Designing a small protein binder for DNA polymerase III subunit chi

The target is DNA polymerase III subunit chi from Legionellales, possibly a single domain of it.

Target sequence: MSPIRVDFYLLASSLPESRWLVACRLIEKAYTKGHTIFVFCDNQQQAEYLDELLWTFKDDSFIPHNLQGEGPEPPPPVQIGYQKEPRGFTDILLNLSTNIPIFYTRFKRVIELVSNVEHEKEVSRLHYKKYRNKGCALHTHSIE

Starting binder sequence: SRREALMELLRFLRRERPDIARRIKILQTELEKKADFTAERERLVRWKEEFVEAVEGAEGEERRAIQREFGERLVALYRELIRRAEEARAAQ

This is the structural model for those sequences.
């Protein structure tokens, strides 16, 4: 049984919108490579914001996605939620929440973003320790 | 801005025309499974450009009417693309 891979992406910018745009870029990359992705947010407002942003962050973007519970069935390859474990997603979890969802263990790969803001870095350090203590394979990257 | 106008449209559809918003998601998912959308990206870009131009300077009910119209036009666009993909597959 291979350990779950966890990738931490270190953001250069401390601007709040930067993490959302980086999330869109990572989602697009994963989608174009044929992956399915579940994105976990803190709350409904964040999930709805990302839902809208994925349509609009690039003029020519086409990334079929939905909000969890919205349909259709079967779901598009990208689904955004803030509350419950998704059905049928086991490939990539993009965690945008301050919490690690307990269902992360269902995924092959978890992606975490590390904002260039001190209190958010502290949250990311706690996530890193938790994944490490659980035996995950941890990797760290820098990203614009 | 251009992005803000488009995000406002999507927010409007979710709140005021959830039937259209849901149909867009269904059709988008169906299209992805039937065809490579790469060649059709220009039609989506043109639709976005036309919307931004149409809504510029519009306020109140005029703006809402434009938002409703373009929501319907997006549904029609996806239906047309799916039809073309089905025709191309049947010809094989």
């Amino acid at each position: 049984m291979s350990p779950i891979r966890v990738d931490f992406y270190l953001l250069a910018s401390s601007l709040p919108e930067s993490r959302w745009l980086v999330a869109c870029r990572l989602i697009e990359k994963a989608y174009t490579k044929g992956h399915t992705i579940f994105v976990f947010c803190d709350n409904q407002q964040q999930a709805e914001y990302l839902d809208e942003l994925l349509w609009t962050f690039k003029d020519d973007s086409f990334i079929p996605h939905n909000l969890q519970g919205e349909g259709p069935e079967p779901p598009p390859p990208v689904q955004i939620g803030y509350q419950k474990e998704p059905r049928g997603f086991t490939d990539i979890l993009l965690n945008l929440s301050t919490n690690i969802p307990i269902f992360y263990t269902r995924f092959k790969r978890v992606i975490e973003l590390v904002s260039n803001v001190e209190h958010e870095k502290e949250v990311s350090r706690l996530h890193y320790k938790k994944y490490r203590n659980k035996g995950c394979a941890l990797h760290t990257h820098s990203i614009e | 801005s251009r992005r803000e106008a488009l995000m406002e449209l999507l927010r409007f559809l979710r709140r005021e025309r959830p039937d259209i918003a849901r149909r867009i998601k269904i059709l988008q998912t169906e299209l992805e499974k039937k065809a490579d959308f790469t060649a059709e990206r220009e039609r989506l870009v043109r639709w976005k450009e036309e919307f931004v131009e149409a809504v510029e300077g519009a306020e109140g009910e005029e703006r809402r009417a434009i938002q409703r119209e373009f929501g319907e036009r997006l549904v029609a666009l996806y239906r047309e693309l799916i039809r073309r993909a089905e025709e191309a597959r049947a010809a094989q």

All structures and binding effects described here are computed predictions, and none has been measured.

Does the binder hold the target more tightly with arginine 41 changed to glutamine and valine 45 to phenylalanine, both in helix 3?

Result: Seemingly not; its predicted grip loosens, and the starting design remains the baseline. Arg41 and Val45 both rest against the target's loop residue Asp60. Gln41 hydrogen-bonds to its backbone instead, while Phe45 keeps only the contact with neighbouring Asp59. Removing positive charge and adding an aromatic ring may suit this acidic loop poorly, though the effects cannot be separated.

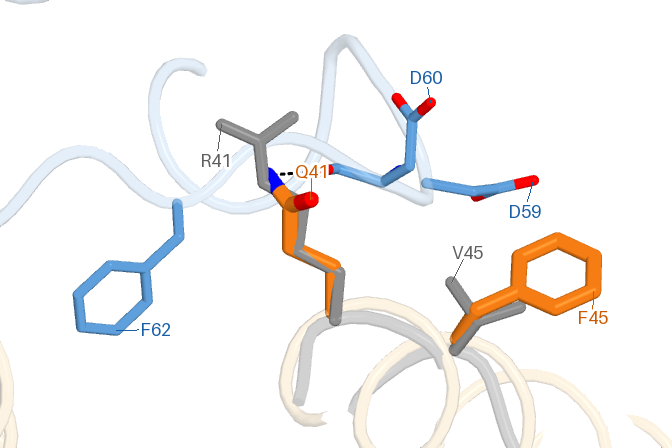
Arginine 41 to glutamine and valine 45 to phenylalanine, with old side chains gray, new ones orange, and target Asp59, Asp60 and Phe62 blue. Here and below, any dashes link polar atoms that lie close in one sampled model; the text follows the consensus of the predictions, so the two can differ.

How does binding shift, if at all, with arginine 3 to tryptophan in the binder's first helix?

Result: Predicted binding shifts sharply downward. Arg3 hydrogen-bonds to the backbone of target Phe57. Trp3 bonds to the Thr56 backbone instead and lies against Leu21, Thr56 and Phe57, while binder Arg14 loses its salt bridge to target Glu48. The added nonpolar contact apparently cannot replace what arginine provides.

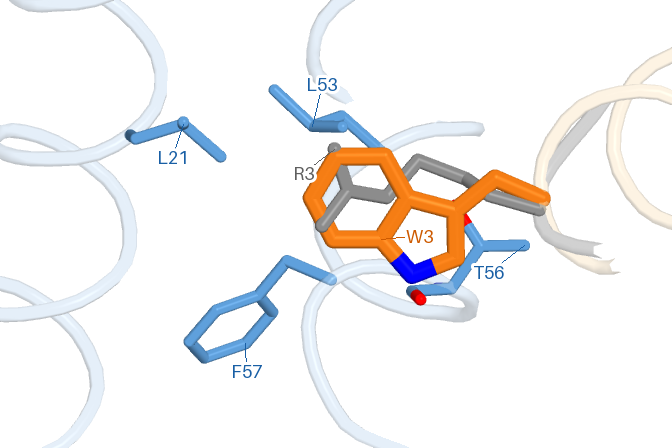
Arginine 3 to tryptophan, with target Leu21, Leu53, Thr56 and Phe57.

Is binding increased, decreased or unchanged by leucine 6 to lysine in helix 1, together with lysine 48 to leucine in helix 3?

Result: Decreased, in the prediction. Binder Lys48 hydrogen-bonds to the target backbone at Trp55, Lys58 and Asp59, which leucine's side chain cannot do. Lys6 gives up leucine's contact with target Thr56 and bonds to the backbone at Trp55, Asp59 and Ser61. However, binder Met7 loses target Tyr49, Glu52 and Leu53, suggesting that relocating the lysine disturbs the seating of helix 1.

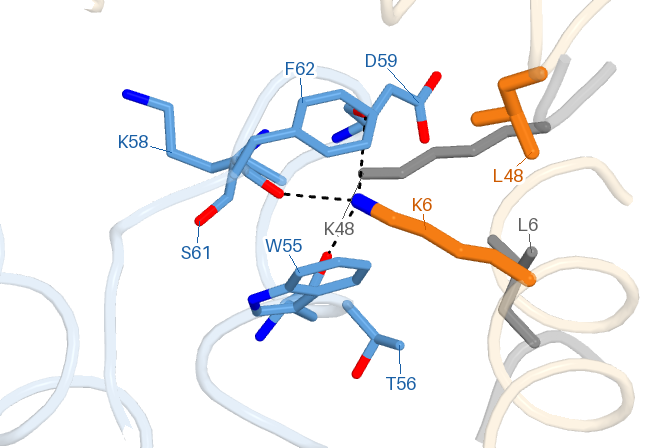
Leucine 6 to lysine and lysine 48 to leucine, with target Trp55, Thr56, Lys58, Asp59, Ser61 and Phe62.

Is binding better after lysine 25 to methionine in helix 2 and leucine 44 to glutamate in helix 3?

Result: No, it is predicted to be much worse. Binder Lys25 forms salt bridges with target Asp51 and Glu70. Neutral Met25 loses these and settles against the target's Asn66, Glu70, Gly71 and Pro72. Glu44, like the leucine before it, only grazes the target, but puts a charge near its Trp55 and Phe62. Either change could be costly.

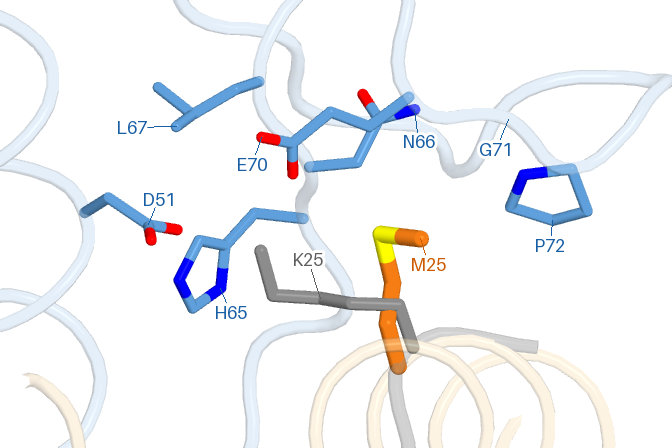
Lysine 25 to methionine, with target Asp51, Asn66, Glu70, Gly71 and Pro72.

Is the lysine 25 to arginine variant worth pursuing for binding?

Result: No, it is expected to bind far more weakly. Arg25 keeps the salt bridge to target Asp51 but loses the one to Glu70, and binder Arg14 loses its bridge to target Glu48. Positive charge alone seems insufficient: lysine's compact tip may fit between the acids in a way that arginine's broad, flat group does not.

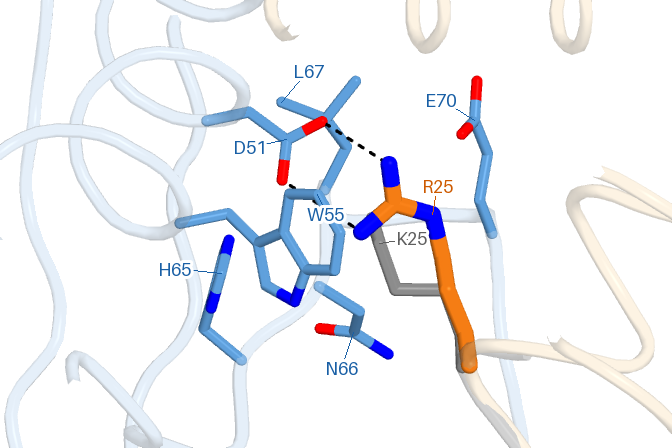
Lysine 25 to arginine, with target Asp51, Trp55, His65 and Glu70.

Does the binder hold on more tightly with leucine 10 to arginine in helix 1 and phenylalanine 37 to valine in the loop after helix 2?

Result: Seemingly not; the modelled grip weakens. Arg10 keeps leucine's contacts with target Glu52 and Trp55, adding a salt bridge to Asp51 and a hydrogen bond to His65. Val37 still touches target Phe62. Yet binder Thr29 loses target Pro72 and Pro76, so the new bonds may come at the expense of fit elsewhere. Neither change can be singled out.

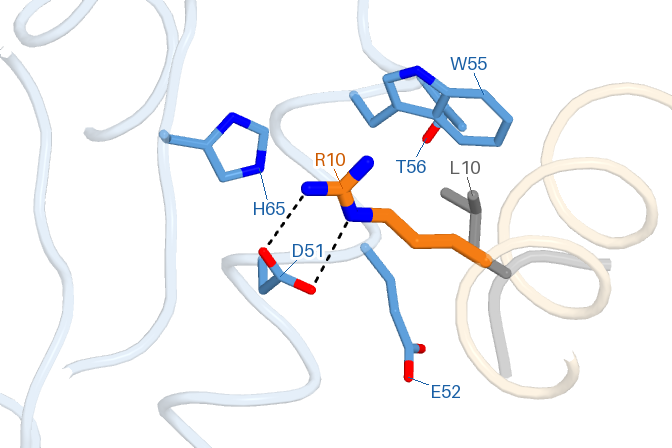
Leucine 10 to arginine, with target Asp51, Glu52, Trp55 and His65.

Which way, if any, does binding move with phenylalanine 37 to tyrosine alone?

Result: Predicted binding stays about the same, and the change is not kept. Binder Phe37 leans on target Phe62, whereas Tyr37, with its added hydroxyl, makes no lasting contact. This loop contact therefore looks dispensable.

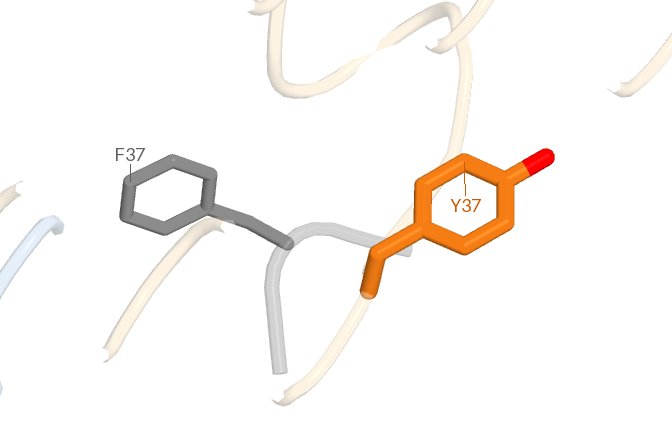
Phenylalanine 37 to tyrosine, with the old binder laid onto the new pose and no target residue close enough to draw.

Would you class binding as increased, decreased or unchanged after tyrosine 78 to proline in helix 4?

Result: Greatly decreased, by prediction. Binder Tyr78 sits against the target's aromatic Trp55 and Phe62. The proline variant cannot be placed reliably on the target, so its contacts are unknown. Proline removes the aromatic ring and lacks the backbone hydrogen that a helix needs, so it may damage both the interface and the fold.

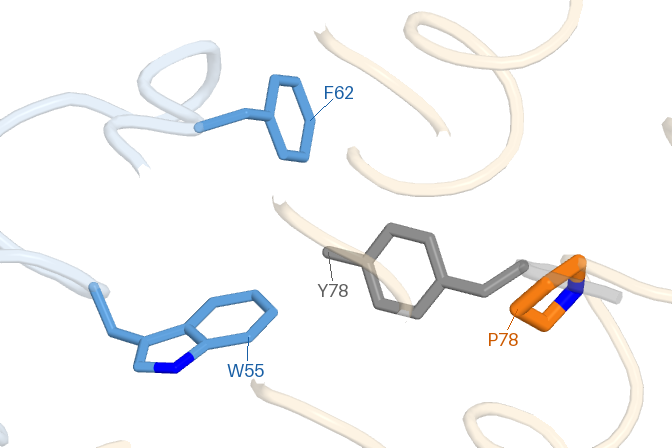
Tyrosine 78 to proline, with target Trp55 and Phe62.

Is binding better after leucine 6 to tyrosine, or not?

Result: It is computed to be far worse. Binder Leu6 nestles against target Thr56, but with tyrosine no dependable bound arrangement emerges. Taken with the earlier lysine variant, this suggests that the spot favors a modest nonpolar side chain over a longer or bulkier one.

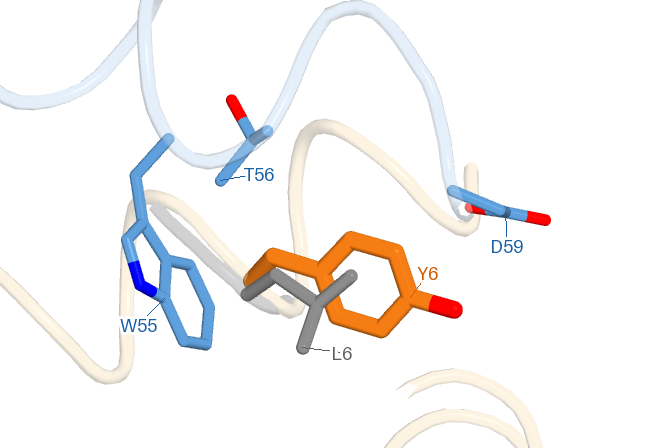
Leucine 6 to tyrosine, with target Trp55, Thr56 and Asp59.

Is a variant combining arginine 3 to methionine with lysine 48 to leucine worth pursuing?

Result: No, predicted binding falls steeply. Binder Arg3 and Lys48 both donate hydrogen bonds to the target backbone between Trp55 and Asp59, and neither replacement side chain can do so. The variant's position on the target is uncertain. Losing both anchors is a plausible cause, though their shares are unknown.

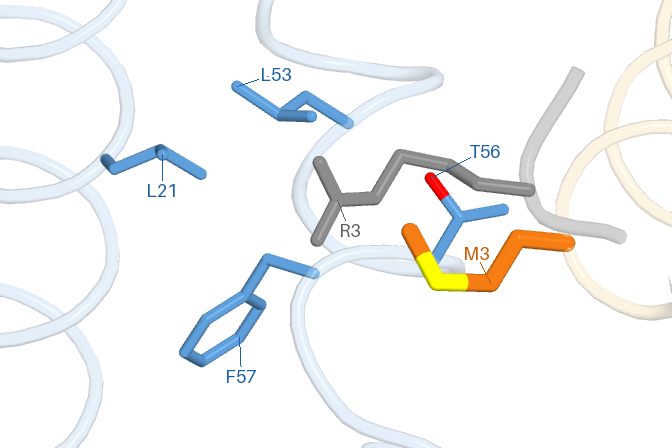
Arginine 3 to methionine, with target Leu21, Leu53, Thr56 and Phe57.

Does the variant with glutamate 32 to arginine, in helix 2, grip more tightly?

Result: Seemingly not; its predicted hold slackens. Arg32 keeps glutamate's contacts with target Tyr31, Phe62 and Pro64 and adds a hydrogen bond to Tyr31. Meanwhile binder Lys25 loses its salt bridge to target Glu70, which may outweigh the local gain.

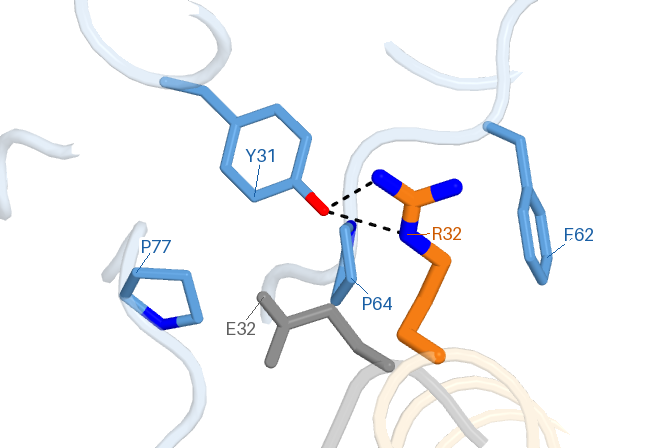
Glutamate 32 to arginine, with target Tyr31, Phe62, Pro64 and Pro77.

Can you tell how binding shifts, if at all, with lysine 25 to leucine?

Result: It shifts far downward in the model. Leu25 touches target Asn66, Gly71 and Pro72 but cannot form salt bridges with Asp51 or Glu70. Methionine, arginine and leucine all break the Glu70 bridge, which suggests that lysine's value lies in engaging both acids at once.

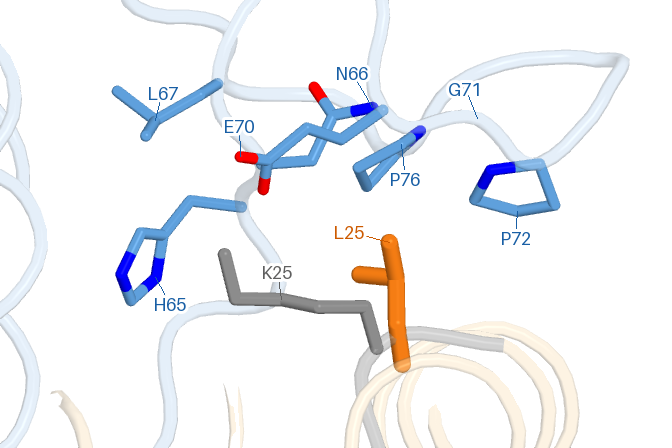
Lysine 25 to leucine, with target Asn66, Glu70, Gly71 and Pro72.

Does arginine 11 to tyrosine, in helix 1, leave binding increased, decreased or unchanged?

Result: Decreased, as computed. Binder Arg11 lies along target Glu52 and forms a salt bridge with it, while neutral Tyr11 merely brushes it. The lost charge pairing on this acidic target helix is the likeliest explanation.

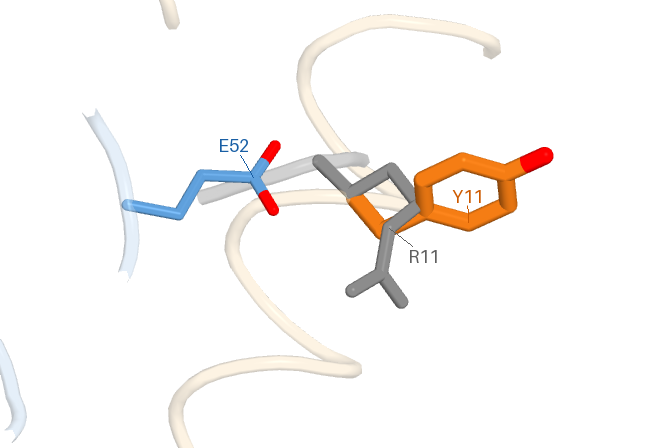
Arginine 11 to tyrosine, with target Glu52.

Is binding any better after leucine 10 to isoleucine?

Result: No, it is predicted to be worse. Ile10 touches target Glu52 and Trp55 just as leucine does. However, binder Lys25 swaps its bridge to target Glu70 for a hydrogen bond to His65, and binder Gln28 and Tyr78 lose target Phe62 and Trp55, respectively. Leucine's exact shape may help seat the surrounding helices, since neither isoleucine nor the earlier arginine variant preserves the wider fit.

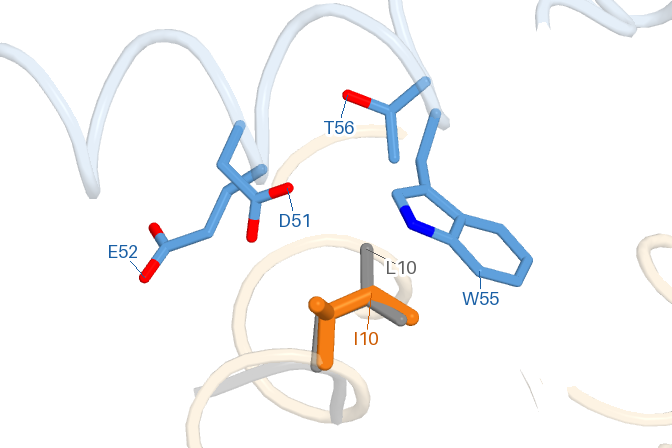
Leucine 10 to isoleucine, with target Asp51, Glu52, Trp55 and Thr56.

Is the variant with threonine 29 to leucine and glutamate 32 to leucine, both in helix 2, worth pursuing?

Result: Not for binding, which is predicted to be about unchanged, so the baseline stays. Leu29 keeps threonine's contacts with target Pro72 and Pro76. Leu32 retains target Phe62 and Pro64 but loses Tyr31. This proline-rich surface seems to accept the nonpolar pair without rewarding it.

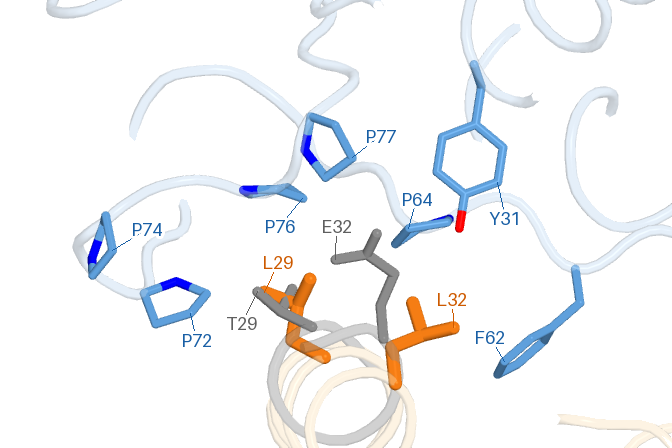
Threonine 29 to leucine and glutamate 32 to leucine, with target Tyr31, Phe62, Pro64, Pro72 and Pro76.

Does the variant with arginine 79 to glutamate, in helix 4, hold on more tightly?

Result: Seemingly yes; predicted binding improves, and this variant becomes the baseline. Neither Arg79 nor Glu79 makes steady contact with the target. Neighbouring Tyr78 switches from resting against target Trp55 to hydrogen-bonding with it. Binder Trp47 also meets that tryptophan, but does so in several weaker variants too. The effect is probably indirect, and the contacts do not fully explain it.

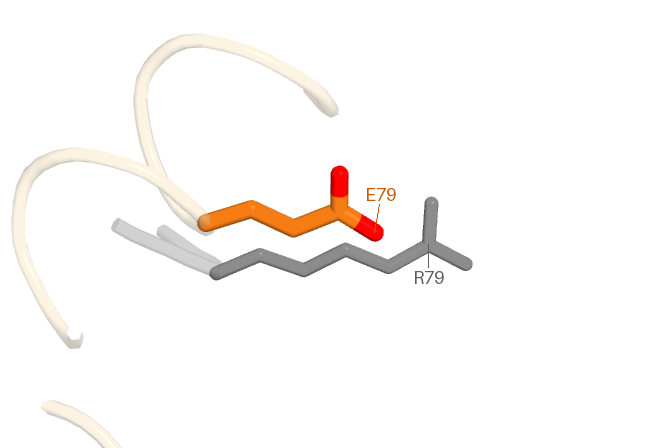
Arginine 79 to glutamate, with no target residue close enough to draw.

How does binding shift from this baseline, if at all, with arginine 15 to tyrosine in helix 1 and lysine 33 to arginine in helix 2?

Result: Predicted binding shifts upward, and both changes join Glu79 in the baseline. Neither original residue holds a steady target contact. Tyr15 now hydrogen-bonds to target Glu48, while Arg33 lies against target Pro74 and hydrogen-bonds to its backbone. The pair appears to extend the interface without sacrificing existing contacts, though neither change is tested alone.

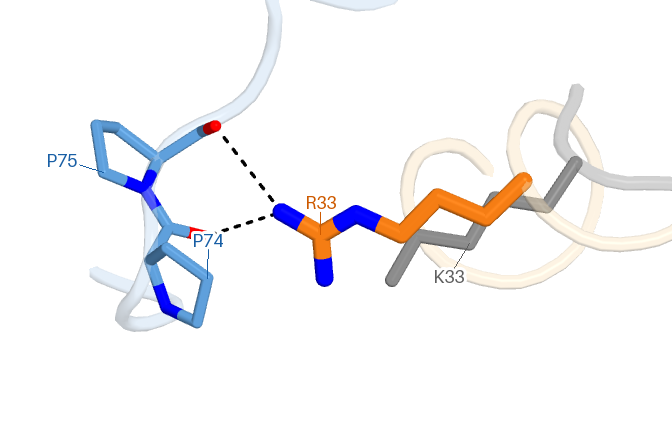
Lysine 33 to arginine, with target Pro74 and Pro75.

The best design overall carries arginine 15 to tyrosine, lysine 33 to arginine and arginine 79 to glutamate. It is predicted to bind far better than the start, with a confidently modelled interface.

Final binder sequence: SRREALMELLRFLRYERPDIARRIKILQTELERKADFTAERERLVRWKEEFVEAVEGAEGEERRAIQREFGERLVALYEELIRRAEEARAAQ

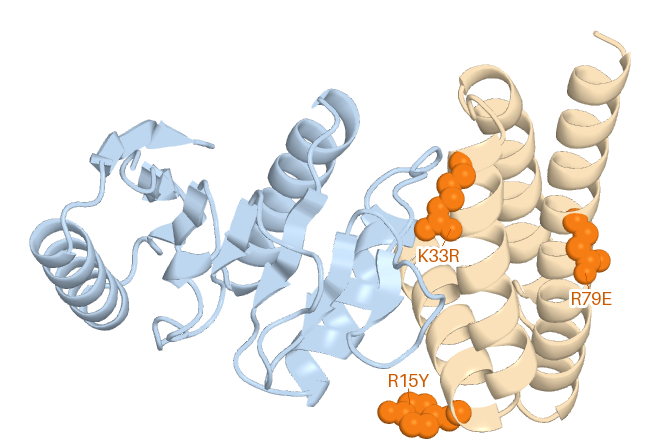
The final complex, with the target pale blue, the binder pale orange and side chains that differ from the start as orange spheres.

The predictions favor a binder that meets the target's acids with precisely placed positive charges: lysine at binder position 25 for Asp51 and Glu70, and arginines at 11 and 14 for the helix bearing Glu48 and Glu52. They also favor the hydrogen-bond donors Arg3 and Lys48, facing the target backbone from Trp55 to Asp59. Around the target's Trp55 and Thr56, they prefer leucines at binder positions 6 and 10, and tyrosine at 78 in an unbroken helix.

Binder positions 29, 32 and 37 tolerate some substitutions. The predicted gains come from residues that initially make no steady contact, with Tyr15 and Arg33 together adding hydrogen bonds and Glu79 apparently acting indirectly. The predictions argue against replacing charged anchors with nonpolar groups, enlarging position 6 or putting proline at 78. They also counsel against assuming that a similar side chain is a safe swap, or that a new contact makes up for disturbing an existing one.